# Antibody Fv variants against eIF3m

The target is eukaryotic translation initiation factor 3 subunit M (eIF3m) from Schizosaccharomyces pombe.

Target sequence: DDEQSFAFLLEAVKMDNSTADEAVRELVQRAVNSPKYFFFDDIVTLPPVQQLEQSTLQLLGILSGGMTDDYVSWVAENHAHCQHQKFDEDAIARKMKLLTIASLATQAPNNTLSYGDVAKSLKIDENEVELWIIDVIRAGLVEGRMSQLTKTLSIHRSSY

Starting heavy (HC) and light (LC) chains, each numbered sequentially: VH: EVTLKESGPALVKPTQTLTLTCTFSGFSLSDRIVAVGWIRQPPGKALEWLANIFWNDDKYYNPSLKNRLTISKDTSKNQVVLTMTNMDPVDTATYYCARLDLGYMDVWGQGTMVTVSS VL: DIQMTQSPSSLSASVGDRVTITCLASEDIRSYLAWYQQKPGKAPKLLIYAASSLQSGVPSRFSGSGSGTDYTLTISSLQPEDFATYYCQQWYAVPRTFGGGTKVEIK

Predicted structure:
């Protein structure tokens, strides 16, 4: 299946620094487009990945430590690059929102993340926030409890 | 009200370095997703994009001029600075700064004319 | 670099005329296109972004259309203040590139 073939490809590139350019590009394409892959430090540090175009390396840097706004600015300059590399701009935008929530959760004082802060960071209506939080929990990036009464997420654990 | 204003020398000699400052008000480069760019227009000719700088300090340059251009910002002063090395008479143009919304320029400065001649 | 070819390079028209200006991109730019108006001695002014979206404060007689490589700016009923040069600009790829301009003159 696609998850097993991706895991195999990732391990193959990790094992062989001379991996063919096409395989490295396929790894990156599948990682950035995948709704299930979130840990880009593992990819960006690979020597054959570091030989890729500056625009691709910038995207991987954003995915490993940036926020949604970094991606919005990057993609505005890189629409053609995304088309050439077959990067799905919308899939990446969605991934960046989930990663942004995970980053906010990790840094939240008193393990409490307000819906207002999430809405502001993602530039969405506050009434959409709970759907995004459900998705970030389903992705396994955050464990916590939502409260509509206080409009907060109480964070039990953040894996990101 | 958003405004931008270009300042710098009107006359530059060939081989000298041009430094232009864009001073703006009504927005800040601490505001996310905001960018400021530089565009030039030789007399009677089309517009040519030069460079952009974003709120997060990401920078993009026209590849044909990349070796000659440096863009920087001072967010506390609401300023963006462009330097262009090794000026030549073909670089004679009106230079504009503009605020970018994504990849297009939604507000422009009035422009400043720079003449390169001996 | 993506080349933007505008046509015509100039045109003469009367007040009230319908004016159409075209912009041809050398490759598919996926509607990442803006239109600007520039009057003599003035900075350009944004009219249309994303091929068809009207910028705030721009009169509704201006409209944009097209997709892929072919884009059009239409002025439905030309007014005296519309005599200017019009530029298209793609923001699909770096470098940003502009068309050569279309000068609209009074007949």
């Amino acid at each position: 299946d696609d998850e097993q073939s991706f895991a195999f490809l990732l391990e193959a590139v990790k094992m062989d620094n001379s991996t063919a350019d096409e395989a490295v590009r396929e790894l990156v394409q599948r990682a950035v487009n995948s709704p299930k892959y979130f840990f880009f430090d593992d990819i960006v540090t690979l020597p054959p990945v570091q030989q890729l175009e500056q625009s691709t390396l910038q995207l991987l840097g954003i995915l490993s430590g940036g926020m949604t706004d970094d991606y919005v600015s990057w993609v505005a300059e890189n629409h053609a690059h995304c088309q050439h590399q077959k990067f799905d701009e919308d899939a990446i935008a969605r991934k960046m929102k989930l990663l942004t929530i995970a980053s906010l959760a990790t840094q939240a004082p008193n393990n409490t993340l307000s819906y207002g802060d999430v809405a502001k960071s993602l530039k969405i209506d506050e009434n959409e926030v709970e759907l995004w939080i459900i998705d970030v929990i389903r992705a396994g990036l955050v464990e916590g409890r939502m409260s509509q009464l206080t409009k907060t997420l109480s964070i039990h654990r953040s894996s990101y | 009200e958003v405004t931008l204003k270009e300042s710098g020398p009107a006359l530059v000699k060939p081989t000298q370095t041009l430094t232009l400052t864009c001073t703006f008000s009504g927005f800040s480069l601490s505001d996310r997703i905001v960018a400021v760019g530089w565009i030039r227009q030789p007399p009677g000719k089309a517009l040519e994009w030069l460079a952009n700088i974003f709120w997060n300090d990401d920078k993009y340059y026209n590849p044909s001029l990349k070796n000659r251009l440096t863009i920087s910002k001072d967010t506390s002063k609401n300023q963006v600075v462009l330097t262009m090395t090794n000026m030549d008479p073909v670089d004679t143009a009106t230079y504009y700064c503009a605020r970018l919304d994504l990849g297009y320029m939604d507000v422009w400065g009035q422009g400043t004319m720079v003449t390169v001649s001996s | 670099d993506i080349q933007m070819t505008q046509s015509p390079s100039s045109l003469s028209a009367s007040v009230g005329d319908r004016v159409t200006i075209t912009c041809l991109a050398s490759e598919d730019i996926r509607s990442y296109l803006a239109w600007y108006q520039q009057k003599p001695g003035k900075a350009p002014k944004l009219l249309i972004y994303a091929a068809s979206s009207l910028q705030s404060g721009v009169p509704s007689r201006f409209s944009g259309s097209g997709s892929g490589t072919d884009y059009t700016l239409t002025i439905s009923s030309l007014q005296p203040e519309d005599f200017a040069t019009y530029y298209c600009q793609q923001w699909y790829a770096v470098p940003r590139t502009f068309g050569g301009g279309t000068k609209v003159e009074i007949k």

All structures and binding effects here are computed predictions, not experimental measurements.

## Step 1: HC F54H

HC F54, in CDR-H2, lies against target S73 and E77 and is changed to histidine. Of the starting design and this variant, the better predicted binder is probably the starting design, which remains the current lead.

The histidine hydrogen-bonds to target D70 and S73, but it leaves E77 and the antibody binds in a different orientation. The new bonds may not make up for the larger ring's packing along the helix.

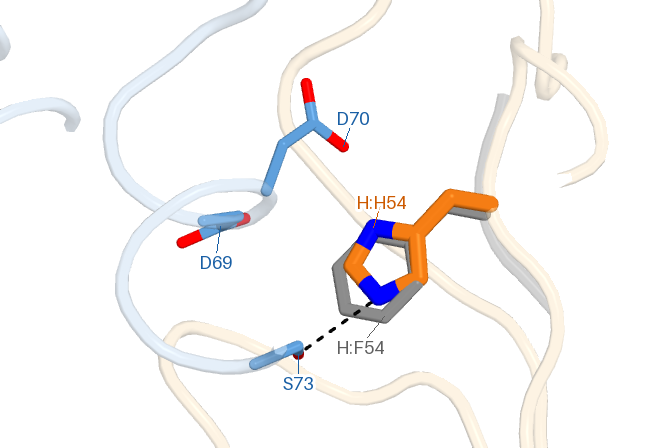
HC F54H near target D69, D70 and S73, with the old binder overlaid on the new pose (old side chain gray, new one orange, target residues blue). These views use one predicted model apiece and draw its polar contacts as dashes; the discussion ignores those that don't recur across predictions.

## Step 2: LC R30L

Leucine replaces LC R30, a CDR-L1 residue that rests on target Q83. In short, the predicted effect on binding is much worse.

The variant cannot be placed reliably on the target, so its contacts are unknown. A purely aliphatic side chain may be a poor partner for the glutamine's polar amide.

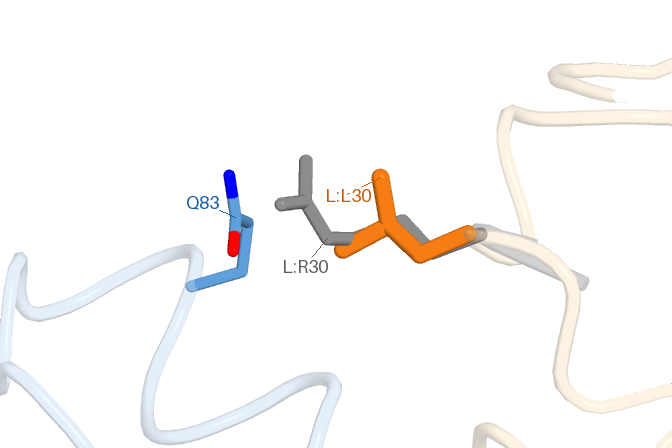
LC R30L beside target Q83.

## Step 3: HC F54N

HC F54, with its ring against target S73 and E77, becomes asparagine. This yields a binder expected to grip the target far less firmly than the current lead.

No dependable binding geometry emerges. Taken with the histidine result, this suggests that a smaller polar group cannot stand in for the six-membered ring.

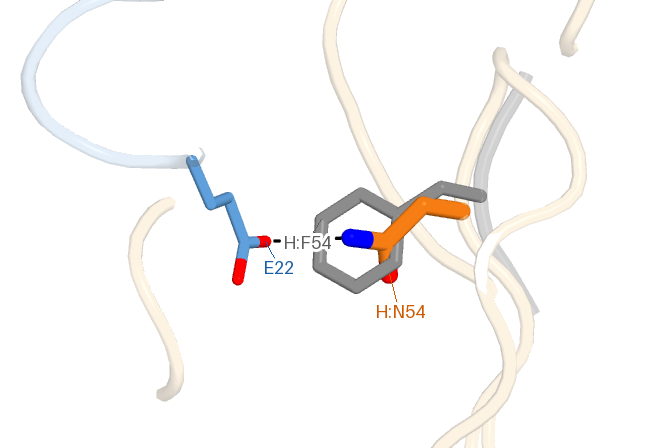
HC F54N and target E22, with the old binder overlaid on the new pose.

## Step 4: HC F54Y

The same phenylalanine over target S73 and E77 is changed to tyrosine. Predicted affinity is far higher, and the variant becomes the current lead.

HC Y54 keeps both packing contacts and adds a hydrogen bond to target E77. The likely advantage is that the ring still covers the helix while its hydroxyl gives the carboxylate another partner.

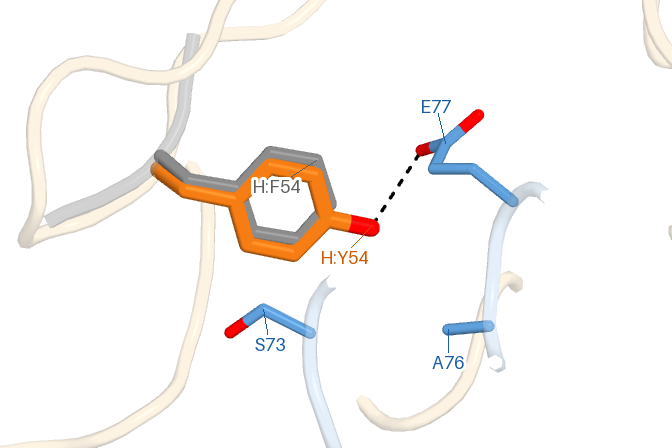
HC F54Y with target S73, A76 and E77.

## Step 5: HC G103Y and LC V94L

HC G103 in CDR-H3 becomes tyrosine, and LC V94 in CDR-L3 becomes leucine. The old residues only graze target A76 and E77, respectively. Between this variant and the current lead, the lead is by far the better predicted binder.

The modelled complex is too uncertain to interpret. A tyrosine may not fit where glycine sat, but the effects of the two mutations cannot be separated.

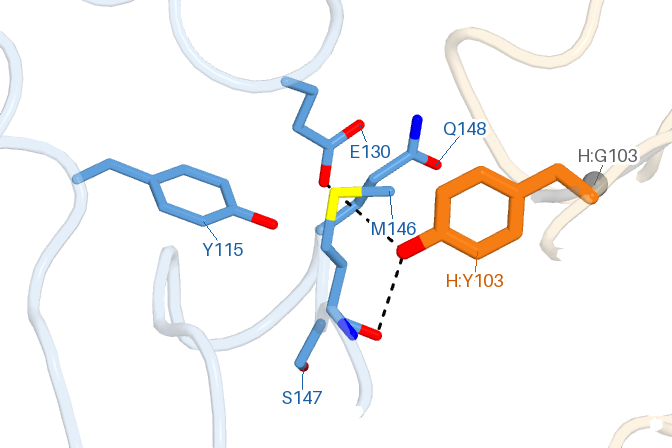
HC G103Y and target Y115, E130, M146, S147 and Q148, with the old binder overlaid on the new pose.

## Step 6: LC A93M

LC A93, in CDR-L3, makes slight contact with target A80 and is lengthened to methionine. The binding prediction comes down to two words: far worse.

There is no trustworthy pose to inspect. One possibility is crowding, since neighbouring LC Y92 holds this loop against target A80 through a main-chain hydrogen bond.

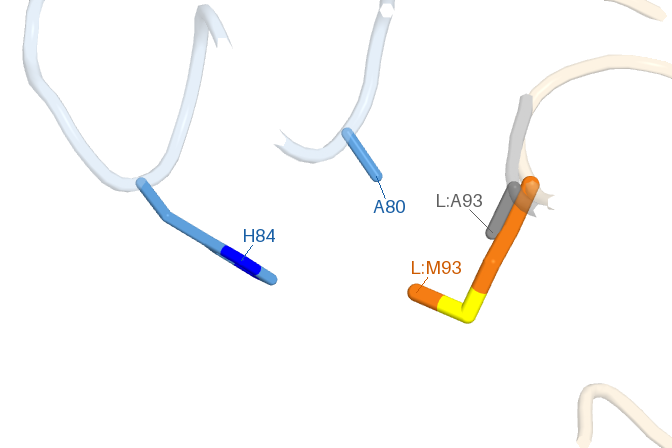
LC A93M near target A80 and H84.

## Step 7: HC N56K and LC V94M

Lysine replaces HC N56, which hydrogen-bonds from CDR-H2 to target D70, and methionine replaces LC V94 at the fringe of target E77. The pair gives a binder predicted to hold the target less firmly than the current lead, so neither is kept.

HC K56 forms a salt bridge with target D70, LC M94 stays marginal, and HC I33 picks up target S73. However, HC W55 loses its packing against target D69 and D70 and its hydrogen bond to S73. That loss plausibly outweighs the new charge pair, though either mutation could be responsible.

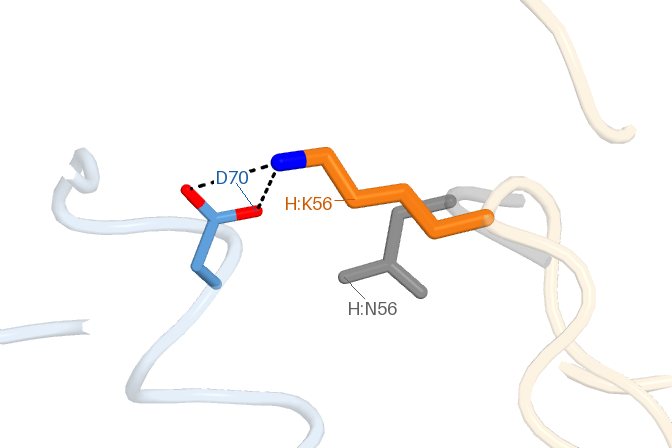
HC N56K beside target D70.

## Step 8: LC Y32L

LC Y32, in CDR-L1, both packs against and hydrogen-bonds to target H79, and is changed to leucine. Computed affinity is probably lower than that of the current lead, which stays in place.

Leucine still touches target H79, but the hydrogen bond is gone and the antibody shifts. The histidine seems to prefer a partner offering a polar group as well as a packing surface.

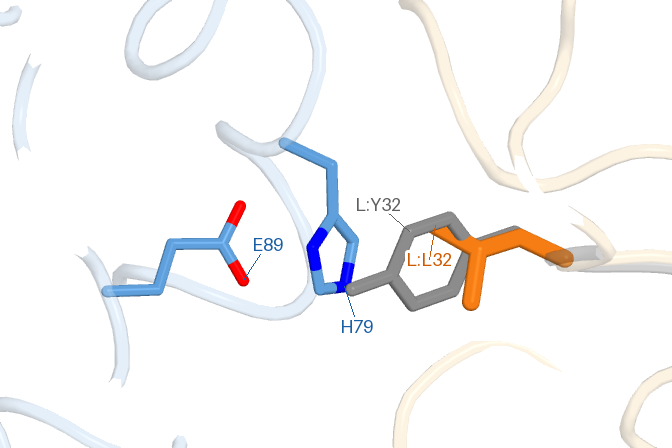
LC Y32L with target H79 and E89.

## Step 9: LC R30Y and LC V94I

LC R30, against target Q83, becomes tyrosine, while LC V94, just brushing target E77, becomes isoleucine. Of the two designs, the variant is the slightly better predicted binder, and both mutations carry forward.

LC Y30 keeps the contact with target Q83, and LC I94 remains peripheral. LC R96 regains a hydrogen bond to the target A76 backbone that it had in the starting design. Tyrosine, like arginine and unlike leucine, has a flat surface and a polar tip that may suit glutamine, but neither mutation can be credited alone.

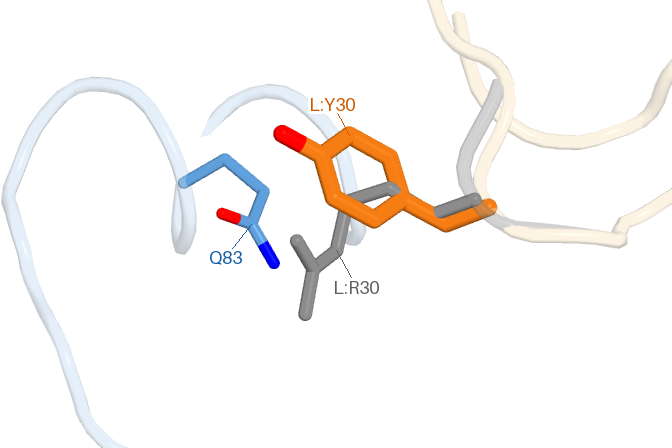
LC R30Y beside target Q83.

## Step 10: LC W91S

LC W91, a bulky CDR-L3 residue that only skims target A76 and H79, is cut back to serine. In a word, predicted binding is better, and this variant is now the current lead.

Serine touches the same residues just as lightly. HC N56 loses its hydrogen bond to target D70, and HC L102 its packing against target V72 and A76. These contacts do not explain the gain, though removing an underused ring might relieve crowding.

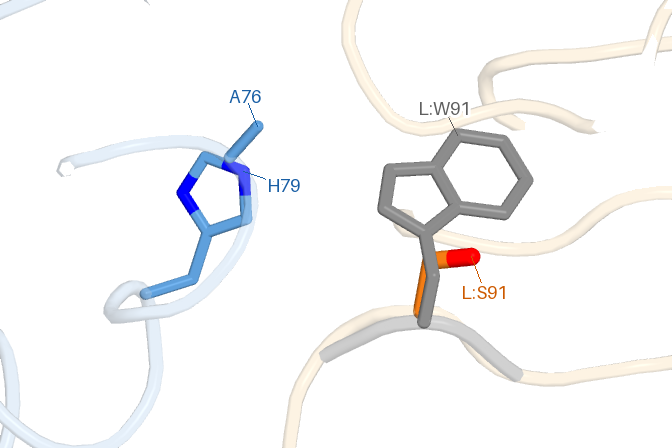
LC W91S near target A76 and H79.

## Step 11: HC Y60R

HC Y60, in CDR-H2, leans on target E77 and is changed to arginine. The resulting binder is expected to grip far more weakly than the current lead.

Arginine still contacts target E77, without a salt bridge, and hydrogen-bonds to target Q58. HC N56 recovers its bond to target D70, but HC W55 loses its packing there, and HC R32 comes close to the like-charged target K123. These disturbances, along with the missing aromatic ring, may account for the drop.

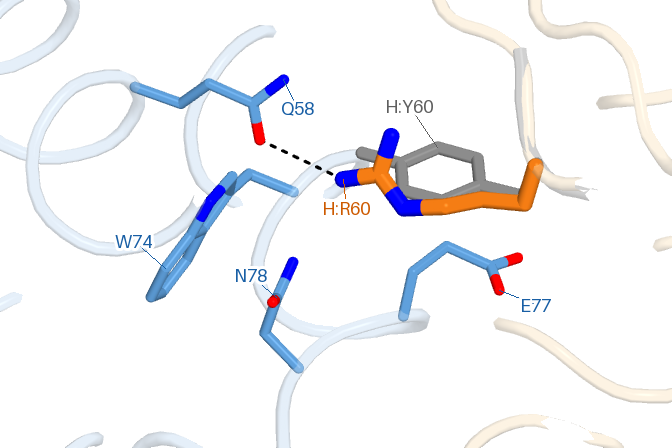
HC Y60R with target Q58, W74, E77 and N78.

## Step 12: HC I33E

Glutamate replaces HC I33, which sits in CDR-H1 against target D69 and V72. Relative to the current lead, the variant's predicted affinity is lower.

HC E33 keeps both contacts and forms a salt bridge with target K123. LC Y30 and LC R96 gain hydrogen bonds to target Q83 and the A76 backbone, respectively, while HC W55 comes away from target D69. Placing a carboxylate against that aspartate may cost more than the new bonds return.

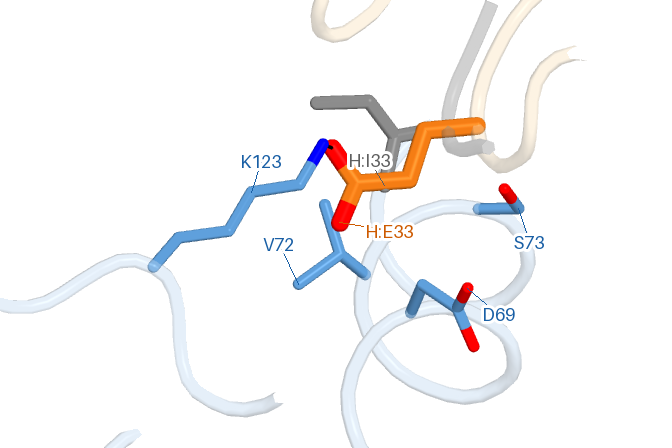
HC I33E among target D69, V72, S73 and K123.

## Step 13: HC I33G

HC I33 is changed to glycine, removing the side chain that meets target D69 and V72. The better predicted binder, by a slight margin, is the variant, which becomes the current lead.

Glycine makes only glancing contact with target D69 and S73, but adjacent HC R32 gains a backbone hydrogen bond to target K123. Extra room or flexibility may let the loop settle more favorably.

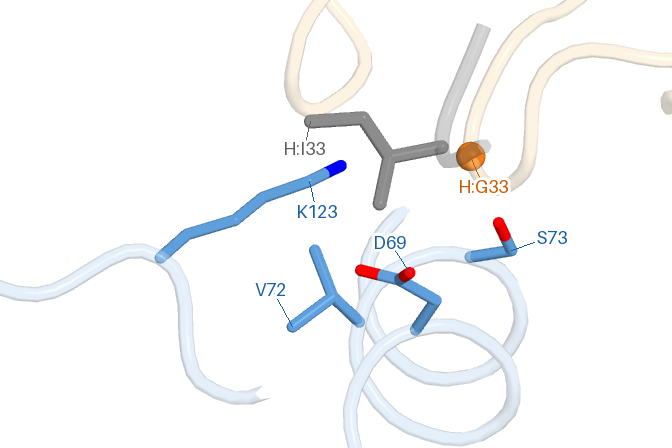
HC I33G among target D69, V72, S73 and K123.

## Step 14: LC Y92S

LC Y92, in CDR-L3, spans target H79, A80 and Q83 and shares a main-chain hydrogen bond with A80. It is changed to serine. The one-word verdict on predicted binding is worse, so the tyrosine stays.

The main-chain bond survives and LC R96 gains one to the target A76 backbone, but the ring's packing is lost. Unlike the tryptophan removed at LC 91, this aromatic appears to cover useful surface.

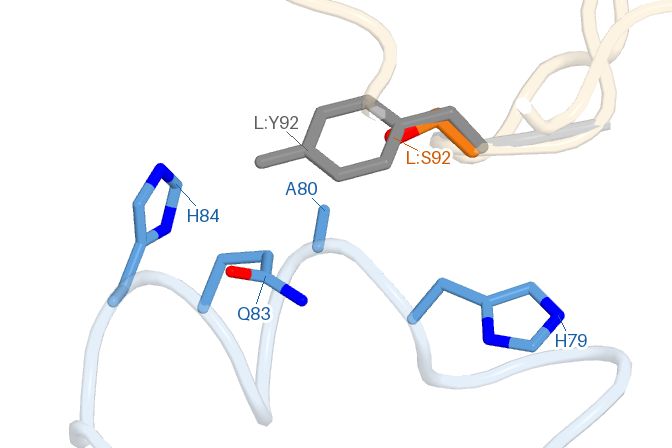
LC Y92S with target H79, A80, Q83 and H84.

## Final design and what the target wants

The best design overall comes from step 13 and carries HC I33G and F54Y with LC R30Y, W91S and V94I. It is predicted to bind far better than the start, and its interface is modelled with confidence.

Final sequences: VH: EVTLKESGPALVKPTQTLTLTCTFSGFSLSDRGVAVGWIRQPPGKALEWLANIYWNDDKYYNPSLKNRLTISKDTSKNQVVLTMTNMDPVDTATYYCARLDLGYMDVWGQGTMVTVSS VL: DIQMTQSPSSLSASVGDRVTITCLASEDIYSYLAWYQQKPGKAPKLLIYAASSLQSGVPSRFSGSGSGTDYTLTISSLQPEDFATYYCQQSYAIPRTFGGGTKVEIK

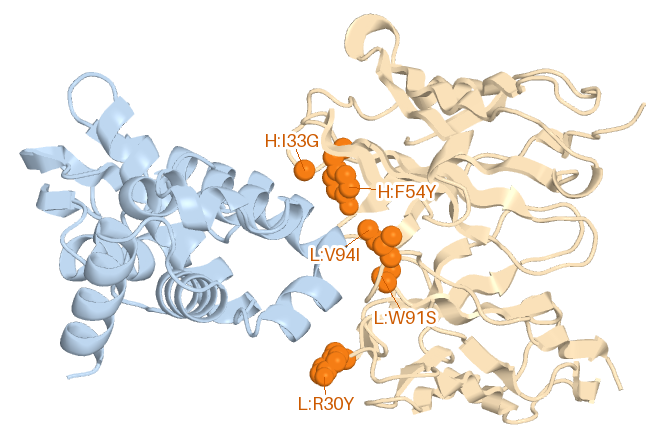
The whole final complex, with the target pale blue, the binder pale orange and side chains that differ from the start as orange spheres.

The predictions favor aromatic packing combined with hydrogen bonding along the target's helices. Target E77 is central, taking hydrogen bonds from HC N52 and Y54, packing from HC Y54 and Y60, and a salt bridge from LC R96. Tyrosine at HC 54 gives the largest predicted gain.

At target D69 and D70, the favored arrangement has HC R32 supplying positive charge and HC W55 a broad ring that also bonds to target S73. Around target H79, A80 and Q83, it has tyrosines at LC 30, 32 and 92, with LC Y32 also reaching target E89.

Small residues are favored at LC 91 and 93 and, slightly, at HC 33. The predictions argue against replacing well-packed rings with smaller or charged side chains, against leucine at LC 30, and against an acid beside target D69. A new salt bridge appears to be a poor trade when HC W55 loses contact along with it.